Side-chain swaps in a minibinder against a universal stress protein

The target was a universal stress protein from a Planctomycetaceae bacterium, possibly a single domain of the full protein. The site lay where a helical face meets the edge of a β-sheet, flanked by both ends of the target chain. All structures and outcomes below were computed predictions for the interface, and none was measured.

Target sequence: MINMRRILLPTDFSHFSQPAVLFACGLVDKFHAELHVLHVEEDLRDLLPDFGMGIDLQPFREAWTQSHDKREVEILARLSDVLDHEWKQGKQTTIAAKNGKPDLEITQYANEHEIDLIVMGTHGRTGLSHAMIGSVAEKIIRMAPCPVMTIRAGEHQFEMP

Starting binder, 63 residues: MKEEERKEYFEDFKDFLITQLEFYTKSGKEYVEFDESKEEFEVNEDGNLVLKYPGIEVELTLK

Here is the predicted structure of the unmutated complex.
């Protein structure tokens, strides 16, 4: 007998993450579990190297820092729309936004919130897609404190009802 | 996790995965019948349960 109380659904808002929404919602319905929907925003300040042109990027980094609250509001709004509004009624759902490295923030969230299963999508491409799991997914699978369900779908996307 | 507990965990998930896979295949824009003969379950070299079906693959990694 599976005792599943809390499910984590990380999303990057891409179509590659959409099949996992369907599987996570099905698990919630089966086990009456809590569902946590999480997005991790990478810190752009760490991703913008000096391109060897001697350009001072400090004003850009400062603008990025100053826009944090506005970006968080936008992320939370997108998170609130990941789950069908009618389906959410009567369910225990939580949205969360974090900043940092996705693999670290997702696994830390799972540990801190006592998540019992992570359900996540990954990239899929015809021919090579089964051999090319995203590096974030590989790290989460290795580091997670709980079971991980990964869904790889082909180029054809499903539609949520 | 002990081998017996792992097997019970996988059997419970197989039933769920089949049901959810059928729903996924029928949720497209056109009538696409779910073909049970094309589903393949395996436990891979890492001990993880894998469900394979044309167009979708699901893997469950236990700790």
């Amino acid at each position: 007998m599976i005792n599943m109380r809390r499910i984590l659904l990380p999303t990057d808002f891409s179509h590659f993450s959409q099949p996992a929404v369907l599987f996570a919602c099905g698990l919630v319905d089966k086990f009456h579990a809590e569902l946590h929907v999480l997005h991790v925003e990478e810190d752009l300040r760490d991703l913008l190297p000096d391109f060897g042109m001697g350009i001072d990027l400090q004003p850009f980094r400062e603008a990025w820092t100053q826009s944090h609250d506005k970006r968080e509001v936008e992320i939370l709004a997108r998170l609130s729309d990941v789950l069908d509004h009618e389906w959410k009624q009567g369910k225990q759902t939580t949205i969360a936004a974090k900043n940092g490295k996705p693999d670290l923030e997702i696994t830390q969230y799972a540990n801190e919130h006592e998540i019992d299963l992570i359900v996540m999508g990954t990239h899929g491409r015809t021919g090579l897609s089964h051999a090319m799991i995203g590096s974030v997914a590989e790290k989460i699978i290795r580091m997670a404190p709980c079971p991980v369900m990964t869904i790889r779908a082909g180029e054809h996307q499903f539609e949520m009802p | 996790m002990k081998e017996e507990e792992r097997k019970e965990y996988f059997e419970d998930f197989k039933d769920f995965l089949i049901t959810q896979l059928e729903f996924y295949t029928k949720s497209g824009k056109e009538y696409v019948e779910f073909d049970e003969s094309k589903e393949e379950f395996e436990v891979n070299e890492d001990g993880n349960l894998v469900l394979k079906y044309p167009g979708i693959e699901v893997e469950l990694t236990l700790k």

The binder laid its first helix near target Leu22, Phe23 and Leu27, and paired its third strand with the target strand running from Val148 to Arg152. Each design was compared with the parent sequence, meaning the best found up to that point. Swaps always refer to the binder, and the residues named as contact partners belong to the target.

1. The first design combined p.Phe16Trp, p.Gln20Glu, p.Tyr24Arg and p.Ile56Tyr. On the helix, Phe16 had packed against target Gly26, Leu27 and Lys30, Gln20 had hydrogen-bonded to the Leu22 backbone, and Tyr24 had covered Pro19, Leu22 and Phe158. Strand residue Ile56 had touched Ile151. The design ranked lower, and the binder shifted. Trp16 and Tyr56 found additional partners, but Glu20 and Arg24 only grazed the target, suggesting that charges suited this largely nonpolar patch poorly.

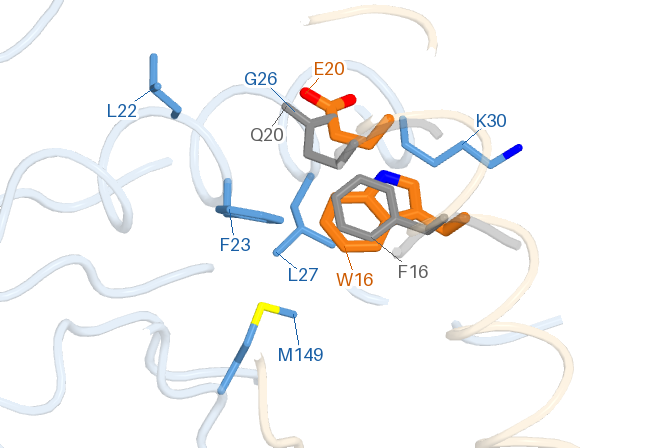
The swaps p.Phe16Trp and p.Gln20Glu near target Leu22, Phe23, Leu27 and Lys30, with old side chains in gray, new ones in orange and target residues in blue. The close-ups each come from a single predicted structure, whose polar contacts are dashed; the text counts only contacts that most of the models share.

2. Next came p.Phe13Glu and p.Glu59Leu. Helical Phe13 had nestled among target Ile2, Met4, Leu27 and Met149, while Glu59 had paired with Thr150 through the backbone. The design came out far behind in the prediction. Leu59 kept the pairing, but Glu13 merely brushed Met1 and the binder moved. Replacing an aromatic ring with a carboxylate in a hydrophobic pocket was the likelier cause.

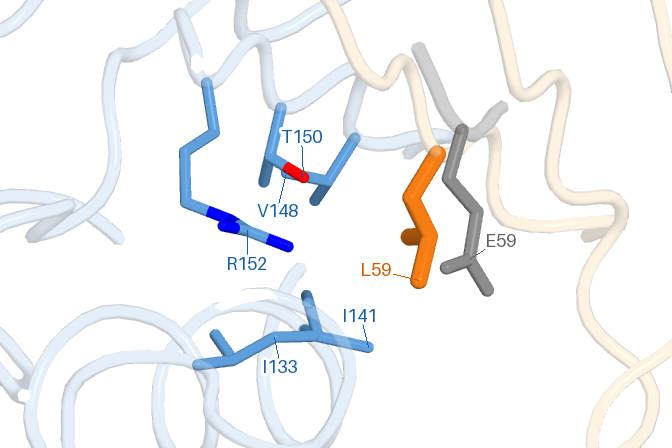
The swap p.Glu59Leu beside target Val148, Thr150 and Arg152.

3. The swaps p.Asp12Lys and p.Thr61Ile altered a helix residue with no steady contact and a strand residue that touched target Ile141 and paired with the Val148 backbone. This design ranked higher and became the parent sequence. Lys12 reached Ile2, and Ile61 added packing against Val148. Isoleucine retains threonine's strand-favoring β-branch while dropping the hydroxyl, which plausibly suited these aliphatic neighbors.

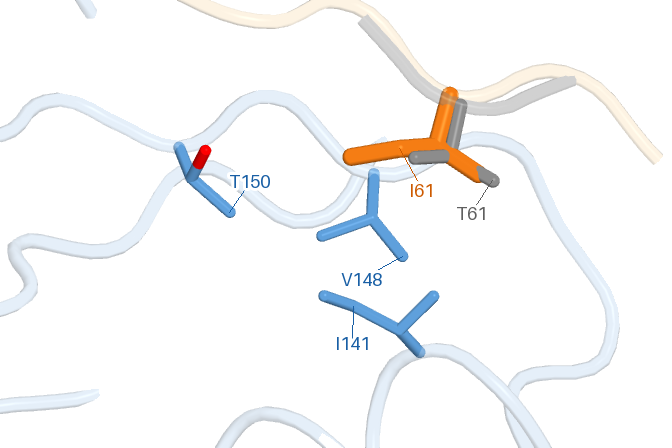
The swap p.Thr61Ile with target Ile141, Val148 and Thr150.

4. With p.Phe16Tyr and p.Leu62Arg, the design changed the ring lying on target Gly26, Leu27 and Lys30 and the loop leucine resting on Pro147. By the model, it was much less likely to bind. Tyr16 hydrogen-bonded to the Leu27 backbone but left Gly26, Arg62 scarcely reached Pro147, and neighboring helix contacts loosened. The new bond apparently did not repay the lost packing.

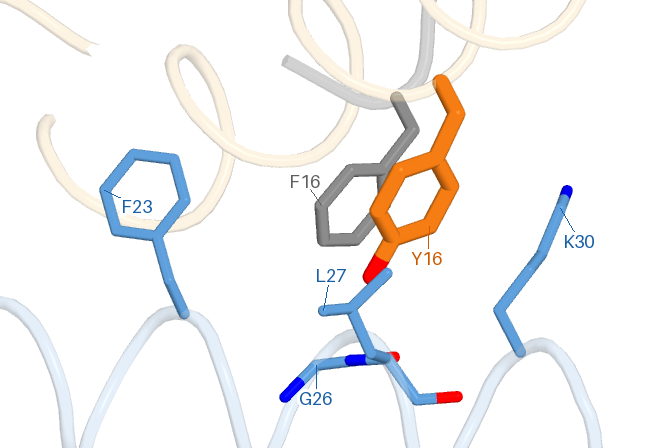
The swap p.Phe16Tyr among target Phe23, Gly26, Leu27 and Lys30.

5. Two lysines were replaced in p.Lys12Ala and p.Lys29Ile; the first had touched target Ile2 and the second, from a loop, Glu159. The design ranked about level, so the parent sequence stayed. Ala12 still reached Ile2, whereas Ile29 had no steady partner. Neither lysine seemed essential, unless opposing effects canceled.

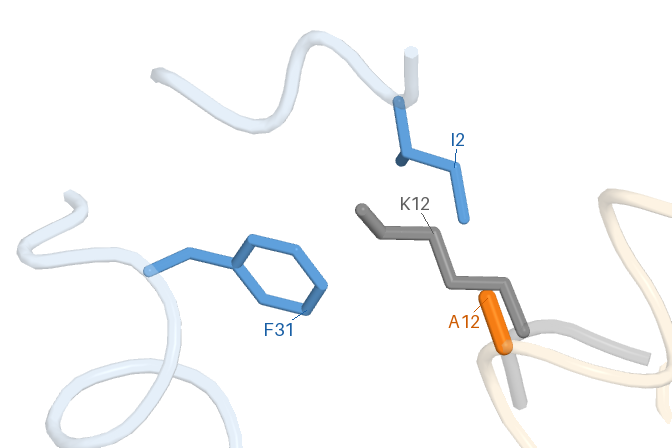
The swap p.Lys12Ala near target Ile2 and Phe31.

6. This design paired p.Leu21Tyr with p.Tyr24Ser. Leu21 had only skimmed target Phe23, while Tyr24 had packed on Pro19 and Leu22. The result was markedly inferior by the score. Both new residues touched Phe158, but position 24 gave up its earlier partners and binder Phe13 lost Ile2. Serine was probably too small and polar to cover that surface.

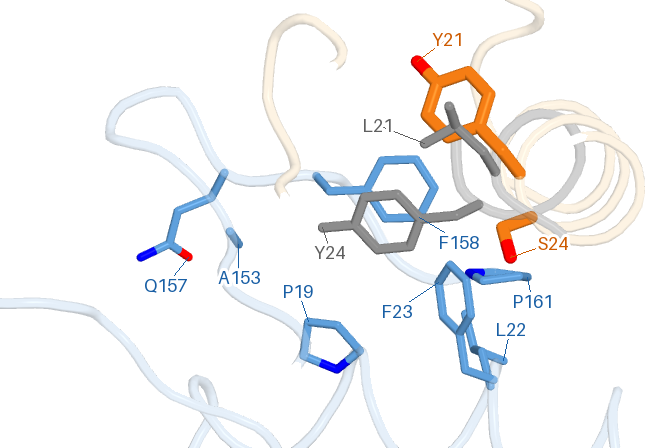
The swaps p.Tyr24Ser and p.Leu21Tyr near target Pro19, Leu22, Phe23 and Phe158.

7. Here p.Leu21Ala and p.Phe23His on the helix accompanied p.Glu57Gln and p.Glu59Lys on the strand. Leu21 had lightly touched target Phe23, and the binder's own Phe23 had packed on Leu22. Glu57 and Glu59 had paired with the Arg152 and Thr150 backbones, Glu57 also forming a salt bridge with Arg152. Together the swaps were expected to hurt. Strand pairing survived a shift in the binder's position, but the salt bridge became a hydrogen bond and His23 hardly met Leu22. Less negative charge near Arg152 may have contributed.

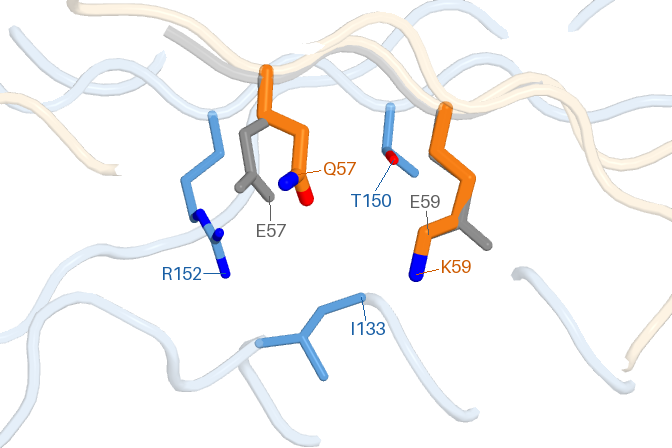
The swaps p.Glu57Gln and p.Glu59Lys opposite target Thr150 and Arg152.

8. The next set was p.Tyr24Trp, p.Ile56Thr, p.Glu57Asp and p.Lys63Met. Tyr24 had covered target Pro19 and Leu22, Ile56 had touched Phe23 and Ile151, and Glu57 had bridged to Arg152. Terminal Lys63 had hydrogen-bonded to the Ile141 and Arg142 backbones. The design ranked far lower, and the prediction could not place it reliably on the target. There were thus no trustworthy contacts from which to assign a cause.

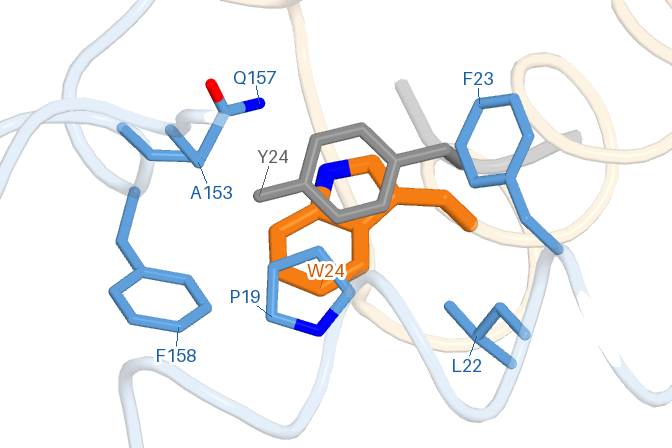
The swap p.Tyr24Trp, overlaid on the parent sequence's pose, near target Pro19, Leu22 and Phe158.

9. The swaps p.Phe16Tyr and p.Tyr24Ala revisited the helix rings that lay on target Gly26, Leu27 and Lys30, and on Pro19 and Leu22, respectively. The pair came out behind in the prediction. Tyr16 kept those partners and hydrogen-bonded to the Phe23 backbone, while Ala24 traded Pro19 for Phe158. Burying a hydroxyl or shrinking a packing side chain could each have carried a cost.

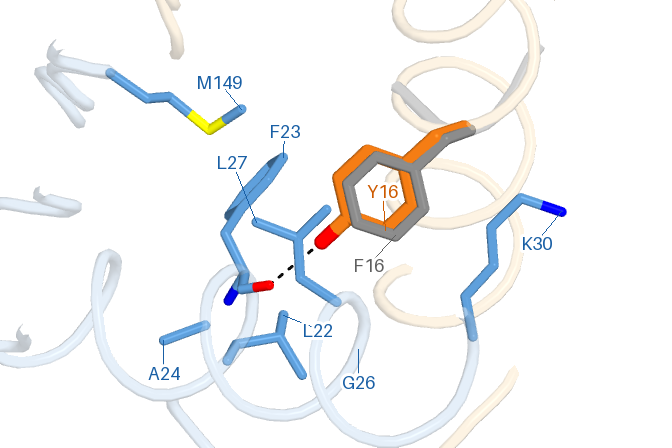
The swap p.Phe16Tyr beside target Phe23, Gly26, Leu27 and Lys30.

10. In the design carrying p.Phe23Met and p.Glu59Asp, the original residues had packed on target Leu22 and paired with the Thr150 backbone, respectively. It proved inferior by the score. Met23 made only glancing contact with Leu22, and Asp59 preserved the pairing. Thinner packing or aspartate's low preference for strands might explain the decline.

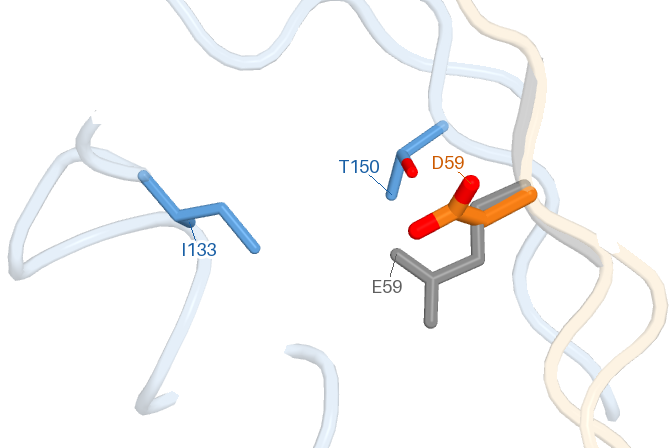
The swap p.Glu59Asp near target Ile133 and Thr150.

11. The helix then received p.Phe10Arg, p.Asp15Glu, p.Thr19Glu and p.Tyr24Leu. Of the old residues, only Tyr24 had steady partners, target Pro19 and Leu22. The design came out ahead in the prediction, and all four swaps entered the parent sequence. Glu19 formed a salt bridge with Lys30, and Leu24 packed on Leu22, Phe23 and Met160; Arg10 and Glu15 made no lasting contact. Charge pairing at the rim and a better nonpolar fit were both plausible, though neither was tested alone.

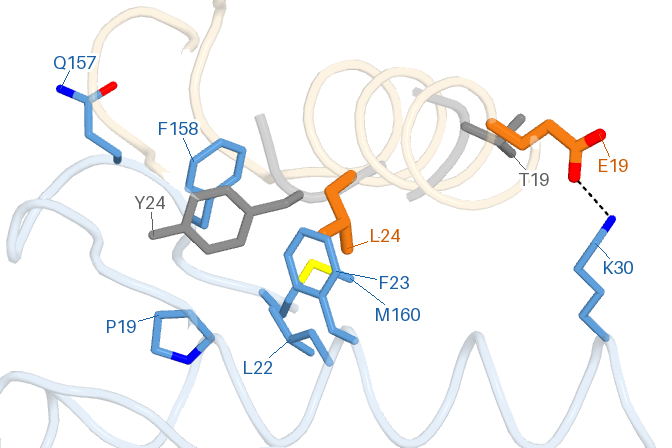
The swaps p.Tyr24Leu and p.Thr19Glu with target Leu22, Phe23, Lys30 and Met160.

12. The swaps p.Phe16Trp and p.Ile61Val enlarged the ring on target Phe23, Gly26, Leu27 and Lys30 and trimmed the side chain on Ile141 and Val148. The model judged this design less likely to bind. Both positions kept their partners and Trp16 added Met149, so the contacts offered no clear explanation.

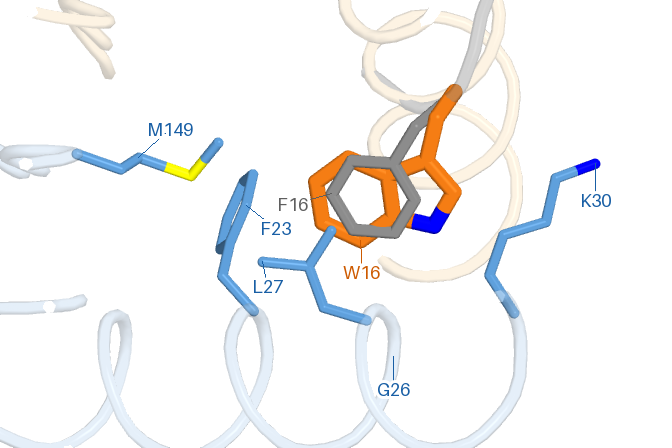
The swap p.Phe16Trp among target Phe23, Leu27, Lys30 and Met149.

13. This design brought together p.Glu19Gln, p.Leu21Tyr, p.Gly55Tyr and p.Lys63Ile. Glu19 had bridged to target Lys30, Leu21 had lacked a steady partner, and Gly55 had bonded to the Gly154 backbone. Lys63 had hydrogen-bonded to the Ile141 backbone and packed on Ala144 and Cys146. The design ranked much lower. Gln19 offered Lys30 only a hydrogen bond, Tyr21 found no partner, and Tyr55 added His156. Ile63 lay on Cys146 and Pro147 without the bond to Ile141. The weakened polar anchors may have outweighed the added packing.

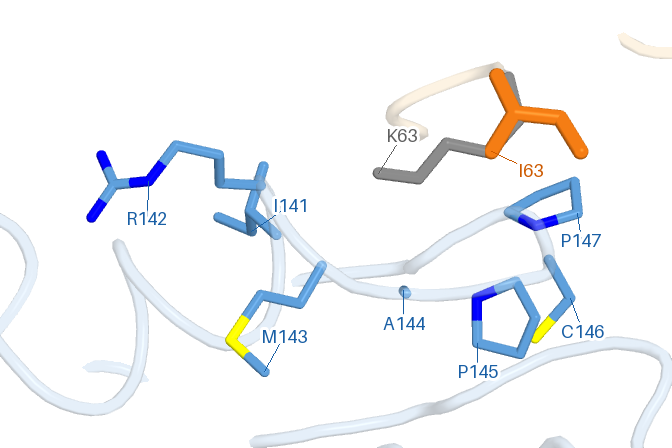
The swap p.Lys63Ile beside the target segment from Ile141 to Pro147.

14. Next, p.Phe16Leu replaced the ring covering target Phe23, Gly26, Leu27 and Lys30, and p.Pro54Gln replaced a loop proline with no steady contact. The combination was expected to hurt considerably. Leu16 touched only Lys30 and Phe31, Gln54 grazed Gln157, and binder Gln20 lost its bond to Leu22. Leucine probably could not reproduce the flat fit over Gly26, although removing proline may also have loosened the loop.

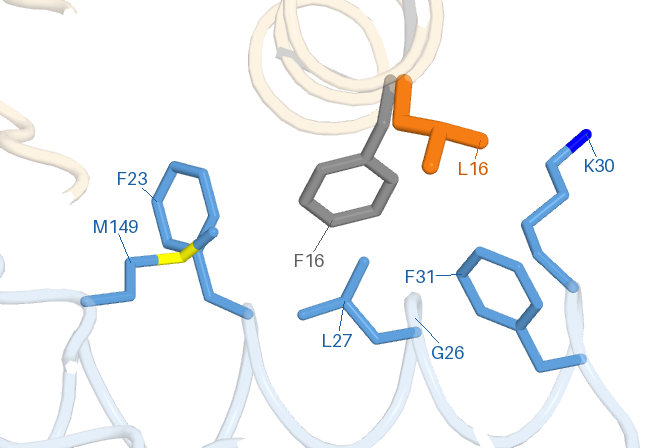
The swap p.Phe16Leu near target Gly26, Leu27, Lys30 and Phe31.

15. The swaps p.Tyr9Arg, p.Glu19Gly, p.Lys29Glu and p.Leu62Ile affected residues that had engaged target Ile2, Lys30, Pro161 and Pro147, respectively. This design fell far behind in the prediction. None of the replacements held a steady contact, and binder Phe13 and Phe16 each lost a partner. The scattered losses probably added up, and glycine may have destabilized the helix.

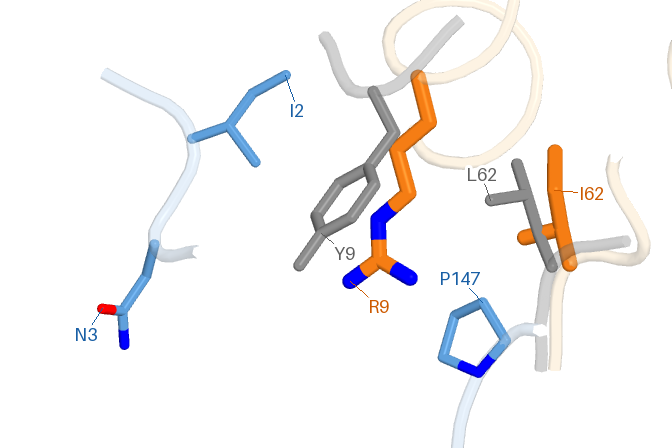
The swaps p.Tyr9Arg and p.Leu62Ile with target Ile2, Asn3 and Pro147.

16. The swaps p.Lys12Ala and p.Ile56Val shortened side chains that had touched target Ile2 and Phe31, and Phe23 and Ile151, respectively. The design was superior by the score, and both were kept. Ala12 retained Ile2, while Val56 packed on Ala153 and Phe158. Binder Glu15 gained a salt bridge with Lys30, and the Pro54 backbone hydrogen-bonded to Gln157. Since Ala12 had appeared in the level design 5, valine was the likelier contributor, perhaps by letting the adjoining loop settle closer.

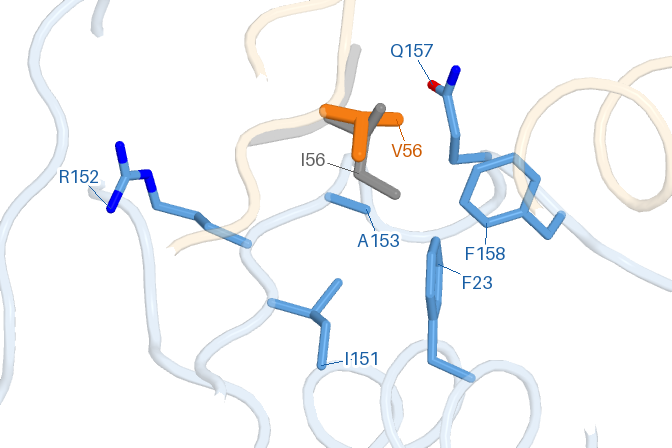
The swap p.Ile56Val near target Phe23, Ile151, Ala153 and Phe158.

Design 16 was the best overall, ranking far higher than the starting binder with a confidently predicted interface. It carried p.Phe10Arg, p.Asp12Ala, p.Asp15Glu, p.Thr19Glu, p.Tyr24Leu, p.Ile56Val and p.Thr61Ile.

Final sequence: MKEEERKEYREAFKEFLIEQLEFLTKSGKEYVEFDESKEEFEVNEDGNLVLKYPGVEVELILK

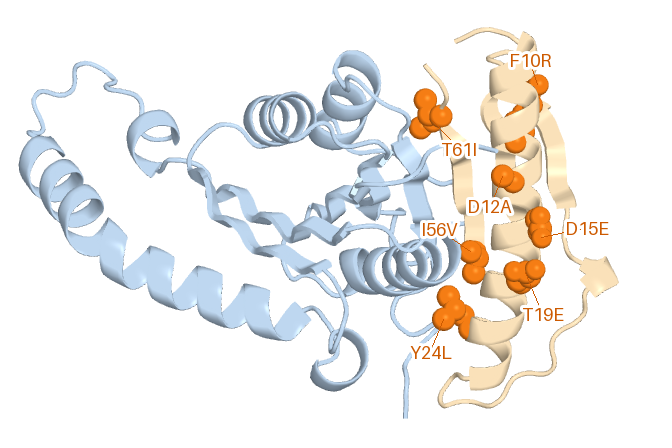
The final complex, with the target in pale blue, the binder in pale orange and side chains that differ from the start as orange spheres.

Because swaps always came in groups, the preferences at single positions remained inferences. On the binder helix, the predictions favored phenylalanine at 13, in the pocket formed by target Ile2, Met4, Leu27 and Met149, and at 16, over Gly26 and Leu27. They also favored Tyr9 against Ile2, Gln20 bonded to the Leu22 backbone, a medium-sized nonpolar leucine at 24, and glutamates at 15 and 19 facing target Lys30. Along the binder strand, they favored backbone pairing with target Val148, Thr150 and Arg152, supported by β-branched hydrophobic residues at 56, 58 and 61 and by Glu57 opposite Arg152. Leu62 on target Pro147 and Lys63 bonded to the Ile141 backbone completed the edge. The predictions disfavored designs that put charges into the nonpolar patches, removed the salt bridges to Lys30 or Arg152, or replaced binder Phe16, even with a ring that touched more of the target.